# Substitutions in a minibinder against a DjlA domain protein

The target is a bacterial co-chaperone DjlA N-terminal domain-containing protein.

Target sequence: MFGRFRKSAAPREPTGGERLEAAVRNALPDADTETIHVVTAMAGLLAAVAYADRTFSDAELARVRQELGRIHGMTSAGLDAICSVLEQHLVEFSTLEIPRCCRTLLDLADRELRVEILEALVALGAADGSLSTPETNVLRLVTKSLGLSQQDYNEAQRHYRERIAAIPKND

Starting binder sequence: SEEKIIEIALKELKKQGINYTKEDVMLLIQYKKGMYVLPFPDGFYMLTIKDGKPSIEKLEYDN

All structures and binding outcomes here are computed predictions, not measurements.

## Mutant 1: Y31S, P39V, E60L

After Y31S, P39V and E60L, the binder is predicted to bind far more loosely than the starting design, which remains the current lead. In that design, Y31 on the first strand lies against target V91, T95 and L96, P39 on the second strand meets target L141, and loop residue E60 grazes target F5. The mutant has no reliable pose. Losing the Y31 ring plausibly removes useful packing, although its effect is not isolated.

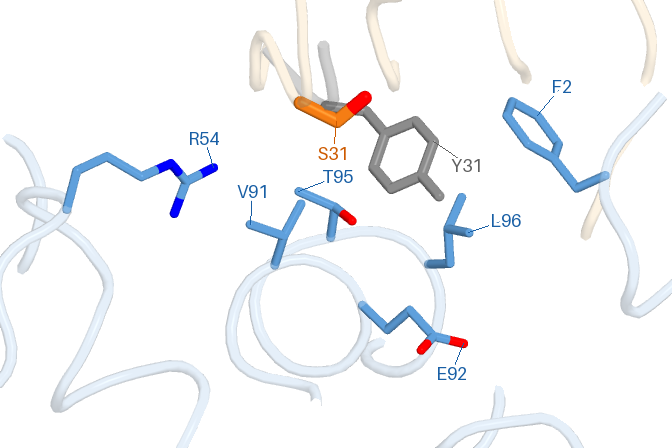
Y31S is overlaid on the earlier pose near target V91, T95 and L96, with the old side chain gray, the new one orange and target residues blue. The close-ups each come from a single predicted structure, whose polar contacts are dashed; the text counts only contacts that most of the models share.

## Mutant 2: Q30L, P39R, M46F

With Q30L, P39R and M46F, predicted binding drops sharply. In the current lead, the Q30 backbone hydrogen-bonds to target R54, and M46 on the third strand brushes target L96. The mutant cannot be placed with confidence, but a charged arginine beside the target's nonpolar L141 is one possible liability.

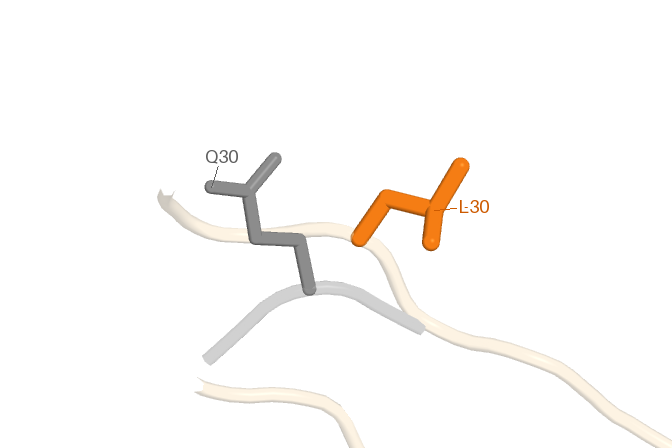
Q30L is overlaid on the earlier pose, with no target residue near enough to be drawn.

## Mutant 3: P39Y, F44Y, Y61F

For the P39Y, F44Y and Y61F mutant, computed affinity rises greatly, and it becomes the current lead. The pose shifts. Y39 keeps the proline's contact with target L141, reaches target P99 and hydrogen-bonds to the backbone of target T95. On the third strand, F44 lay against target I98, P99 and L141, whereas Y44 meets L96 and P99 and bonds to the L96 backbone.

Loop residue 61 gives up its own bond to that backbone and its contacts with target R4 and F5, and now lies along target P99, R100 and R103. Binder L27 also gains target V138. Tyrosine seems to suit the strands because its ring covers nonpolar surface while its hydroxyl reaches exposed backbone, though the three substitutions share the credit.

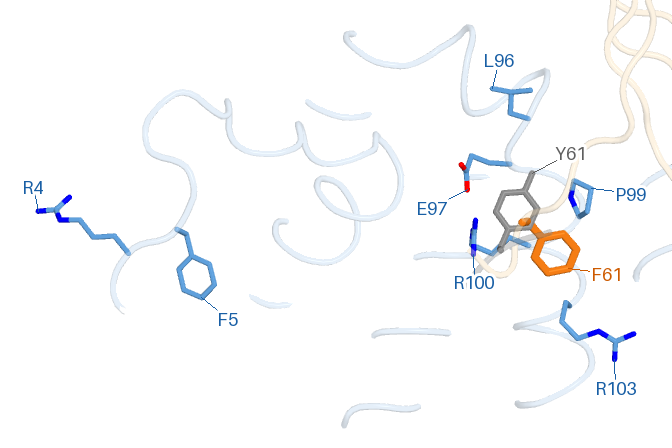
Y61F is shown with target R4, F5, L96, P99, R100 and R103.

## Mutant 4: M46W

In the models, M46W appears to compromise binding severely. The methionine only skims target L96, yet tryptophan alone leaves the binder without a dependable pose. A rigid, bulky indole probably does not fit where the flexible chain does, so a light contact need not mean spare room.

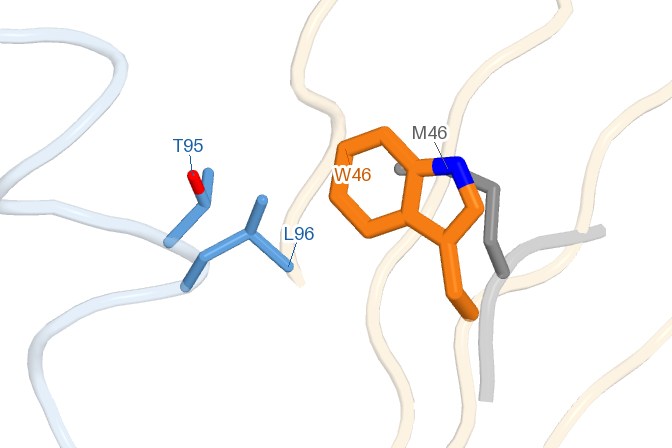
M46W is shown beside target T95 and L96.

## Mutant 5: Y31I, L59F, F61R

After Y31I, L59F and F61R, the binder is expected to bind much more weakly. The substitutions remove rings lying against target V91, T95 and L96 and against target P99, R100 and R103, and enlarge a loop residue at the edge of L96. No trustworthy pose emerges. Repulsion between binder R61 and the target arginines may contribute.

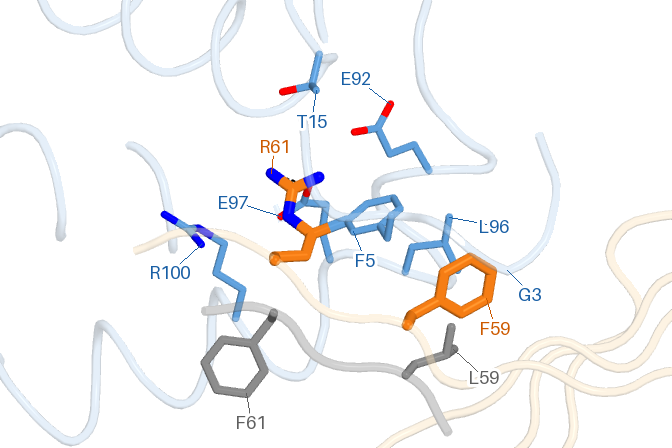
F61R and L59F are shown with target F5, L96, E97 and R100.

## Mutant 6: L28V, Q30E, V37T

With L28V, Q30E and V37T, modelled binding goes down steeply. Position 28 has no lasting target contact with either side chain, and position 37 stays at the fringe of target T95 and L96. However, the pose shifts, position 30 loses its backbone bond to target R54, and binder Y44 loses its bond and packing with target L96. These losses could explain the decline, but cannot be traced to one substitution.

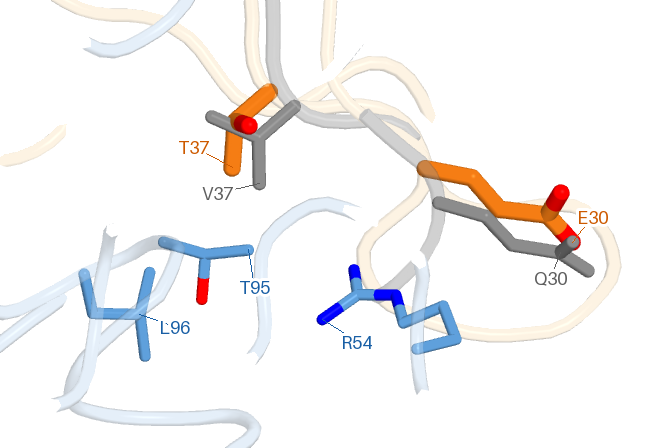
Q30E and V37T are shown with target R54, T95 and L96.

## Mutant 7: M26I

For the M26I mutant, predicted affinity falls far below that of the current lead. On the first strand, methionine spans target L141 and K144, while isoleucine reaches only L141. Both side chains are nonpolar, so shape is the likely cause: the shorter isoleucine branches close to the backbone and lacks methionine's reach.

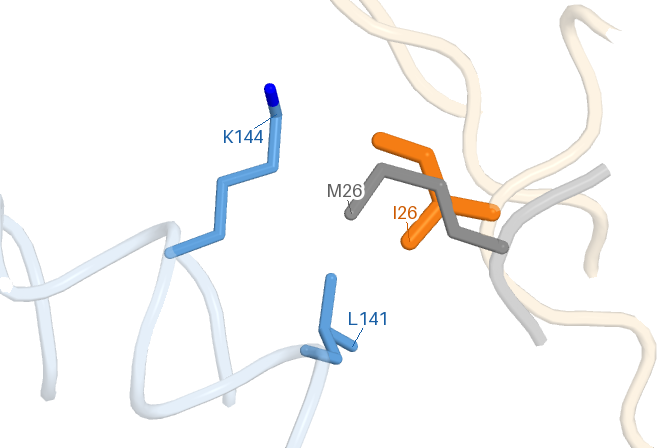
M26I is shown with target L141 and K144.

## Mutant 8: L27E, Y44M, F61V

By computation, L27E, Y44M and F61V appear to weaken binding greatly. Binder L27 normally rests on target N137, V138 and L141, a largely nonpolar helical patch where a carboxylate would be costly to bury. The other substitutions remove the hydroxyl that bonds to target L96 and the ring beside target R100 and R103. Without a credible pose, these explanations remain tentative.

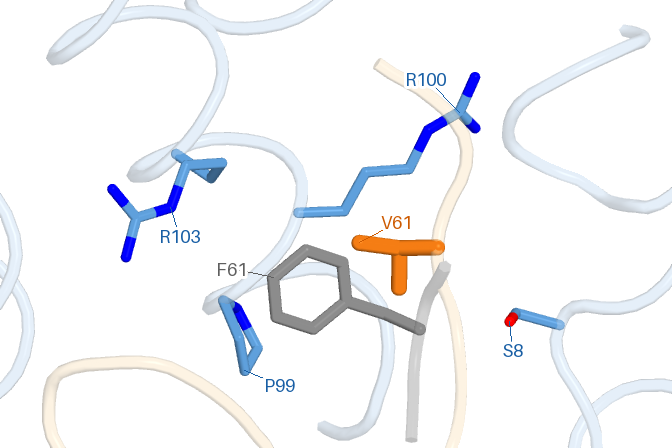
F61V is shown with target P99, R100 and R103.

## Mutant 9: Q30A, V37I, Y44N

After Q30A, V37I and Y44N, the binder is predicted to hold the target far more loosely, and its position is uncertain. Asparagine can form hydrogen bonds but is probably too short to replace tyrosine against target L96 and P99. The changes beside target R54 and T95 may also matter.

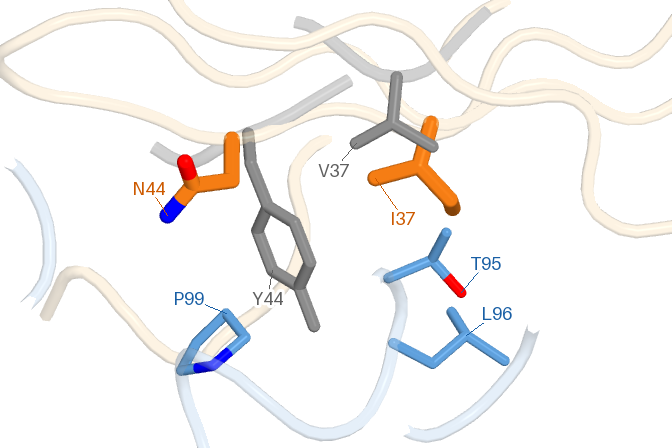
Y44N and V37I are shown with target T95, L96 and P99.

## Mutant 10: L27A, Q30Y, L59F

With L27A, Q30Y and L59F, computed binding declines heavily. A27 keeps target L141 but loses N137 and V138. Y30 retains the backbone bond to target R54 and adds packing there, F59 settles against target L96, and binder E2 and the L28 backbone bond to target N137.

In this shifted pose, however, binder I29 leaves target T95, binder Y31 leaves target L96, and binder Y44 loses its hydrogen bond. The new contacts apparently cannot repay those losses.

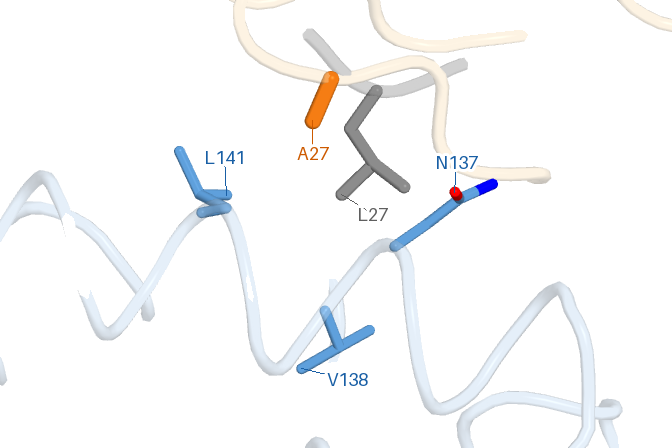
L27A is shown with target N137, V138 and L141.

## Mutant 11: Q30E, G34N, N63M

For the Q30E, G34N and N63M mutant, predicted affinity rises, and all three substitutions enter the current lead. E30 keeps the backbone bond to target R54, and loop position 34 still makes no stable contact. At the binder's end, methionine lies against target R103, where asparagine had no steady partner.

Packing along the arginine's hydrocarbon stem is a plausible source of the gain, though it is not tested alone. Q30E also occurs in mutant 6, so that loss probably involved the accompanying substitutions.

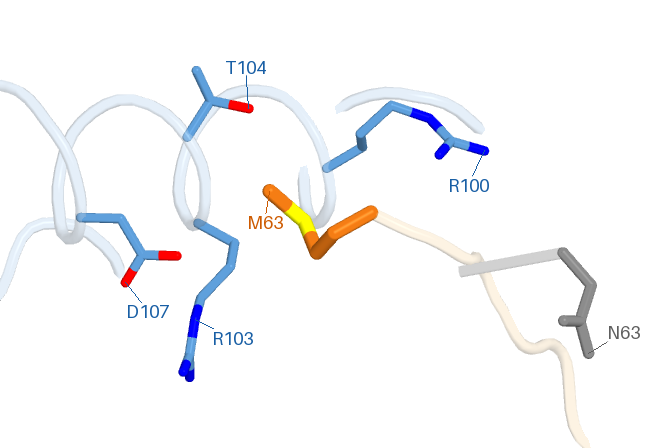
N63M is shown with target R100, R103, T104 and D107, with the old binder overlaid on the new pose.

## Mutant 12: L27N, I29L, Y44F

In the predictions, L27N, I29L and Y44F appear to impair binding severely. N27 leaves the target's N137, V138 and L141 for a bond to its A52 backbone. L29 adds target S94 to the isoleucine's contacts with R54 and T95. F44, lacking a hydroxyl, loses the bond to target L96 and lies against I98, P99 and L141.

As the pose moves, binder E2 forms a salt bridge with target R54, and binder M26 trades target K144 for N137. Binder E30 and Y39 lose their hydrogen bonds. The new polar contacts seem a poor exchange for the old arrangement.

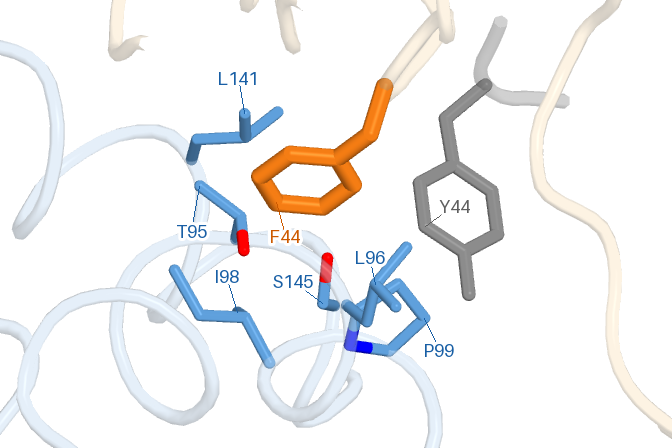
Y44F is shown with target L96, I98, P99 and L141.

## Mutant 13: I29A

After I29A, the binder is predicted to bind more tightly, and this mutant becomes the current lead. Isoleucine pressed against target R54 and T95, whereas alanine only grazes them and S94. Binder V37 now meets target T95, while binder Y31 loses that contact. The gain belongs to this single substitution, perhaps because less bulk lets the neighboring strand settle against the target helix.

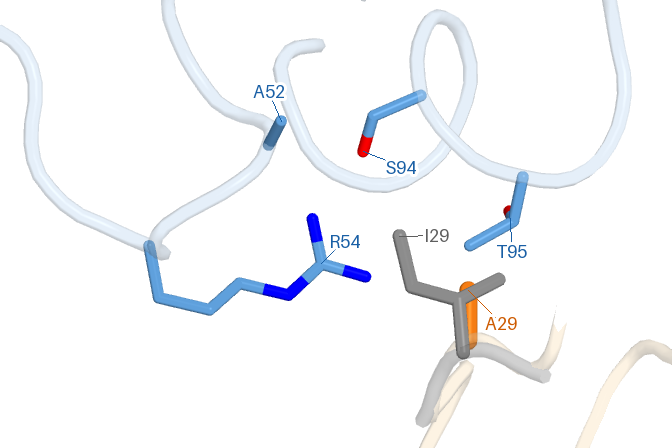
I29A is shown with target A52, R54, S94 and T95.

## Mutant 14: Y44M, M46L, D62Q

With Y44M, M46L and D62Q, expected binding goes far down. M44 still touches target L96 and P99 and adds F5, but lacks the tyrosine's hydrogen bond. Binder L46, Y31 and M35 pick up target F2. Position 62 exchanges its backbone bond to target R100 for bonds to target R4 and R6, while binder F61 and M63 release target R103. Contacts with the target's possibly flexible N-terminus seem not to replace those on the helix.

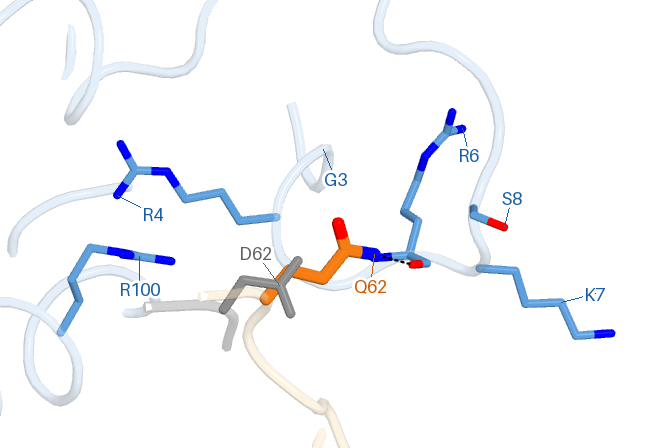
D62Q is shown with target R4, R6 and R100.

## Mutant 15: A29Y, Y44W, M63D

For the A29Y, Y44W and M63D mutant, modelled affinity falls sharply, and no convincing pose is found. Y29 puts bulk where trimming helped, W44 lacks the hydroxyl that reached target L96, and D63 replaces the nonpolar chain against target R103 with a short, charged one. Any of these could contribute.

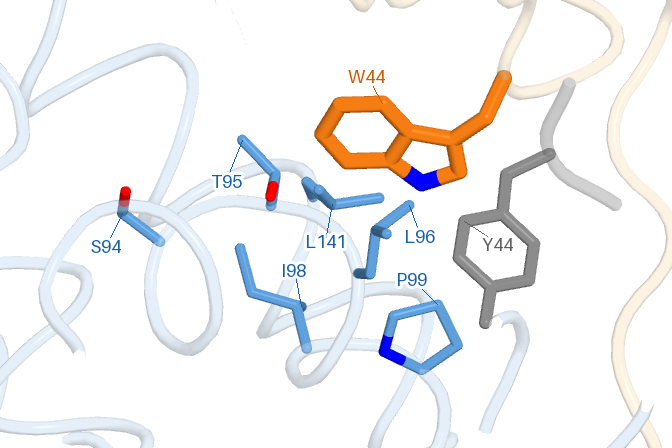
Y44W is shown with target T95, L96, I98, P99 and L141.

## Mutant 16: M26Y, L59W, M63W

As modelled, M26Y, L59W and M63W appear to undermine binding greatly. Large rings replace the methionines against target L141, K144 and R103, along with the leucine bordering target L96. Crowding is a reasonable guess, but the binder's placement is too uncertain to locate a clash.

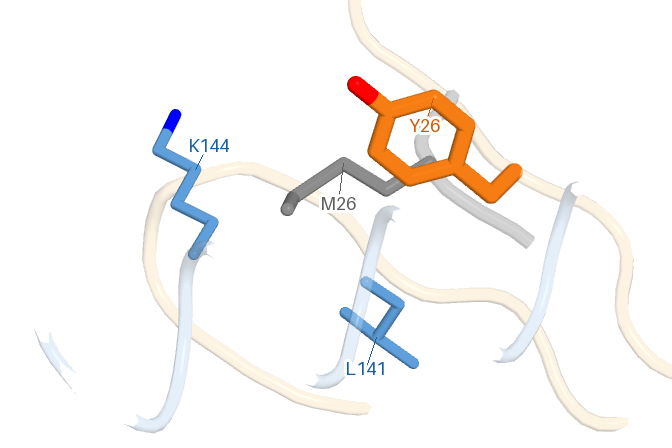
M26Y is overlaid on the earlier pose beside target L141 and K144.

## Mutant 17: Y44F, F61Y, D62Q

After Y44F, F61Y and D62Q, the binder is expected to bind much more loosely. F44 preserves the packing against target L96 and P99 but loses the hydrogen bond. Y61 keeps the contacts with target P99, R100 and R103 without recovering its original bond to L96. Q62 loses the backbone bond to target R100. Since the ring contacts persist, the missing hydrogen bonds are the likeliest cause, although their effects cannot be separated.

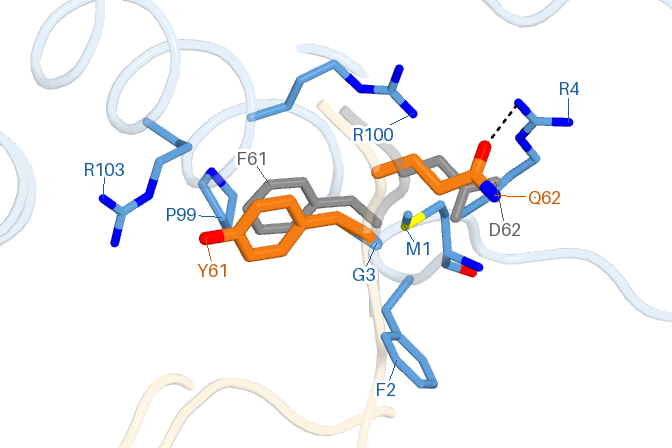
F61Y and D62Q are shown with target R4, P99, R100 and R103.

## Mutant 18: M26F, Y44S, F61M

With M26F, Y44S and F61M, predicted binding drops steeply, and the pose is unresolved. F26 brings a rigid ring to the site facing target L141 and K144, S44 is probably too short to reach target L96, and M61 removes the flat surface along target P99, R100 and R103. The current lead is unchanged.

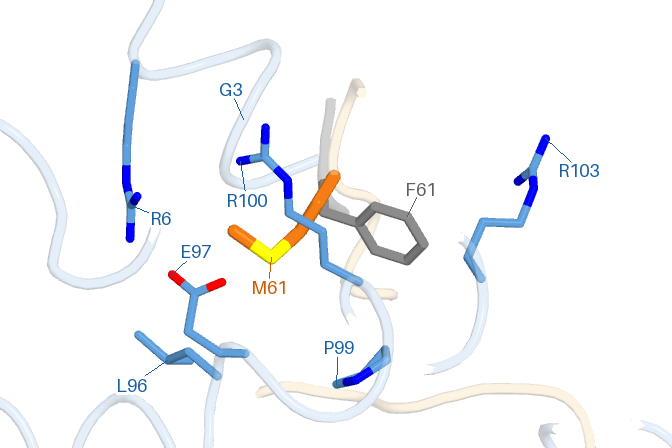
F61M is shown with target L96, P99, R100 and R103.

## What this target wants from a binder

The best design overall is mutant 13, which carries I29A, Q30E, G34N, P39Y, F44Y, Y61F and N63M. It has a confidently modelled interface and is predicted to bind far better than the starting design.

Final binder sequence: SEEKIIEIALKELKKQGINYTKEDVMLLAEYKKNMYVLYFPDGYYMLTIKDGKPSIEKLEFDM

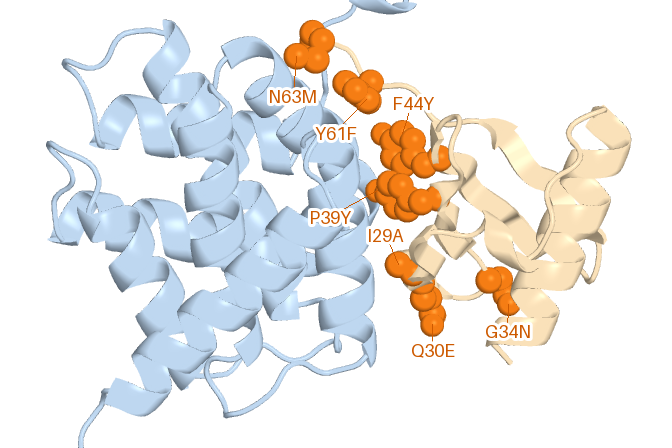
The final complex is shown with the target pale blue, the binder pale orange and side chains that differ from the start as orange spheres.

The predictions favor tyrosines at binder positions 39 and 44, where they cover target P99 and hydrogen-bond to the backbone of target T95 and L96. Every mutant that replaces Y44 fares far worse, though always alongside other substitutions. Around this center, the favored binder has a long, unbranched M26 against target L141 and K144, a nonpolar L27 against target N137, V138 and L141, Y31 against target V91 and L96, and a small A29, with V37 meeting target T95.

At the binder's tail, the models favor F61 and M63 lying along the target's R100 and R103 patch. Binder E30 and D62 bond to target R54 and R100 through their backbones, so these contacts do not establish a need for negative charge.

The predictions argue most directly against isoleucine at binder position 26 and tryptophan at 46. Combined substitutions also caution against small or polar residues at 27, bulk at 29, and loss of the rings at 31 and 61. Added contacts are disfavored when they come at the expense of the central hydrogen bonds.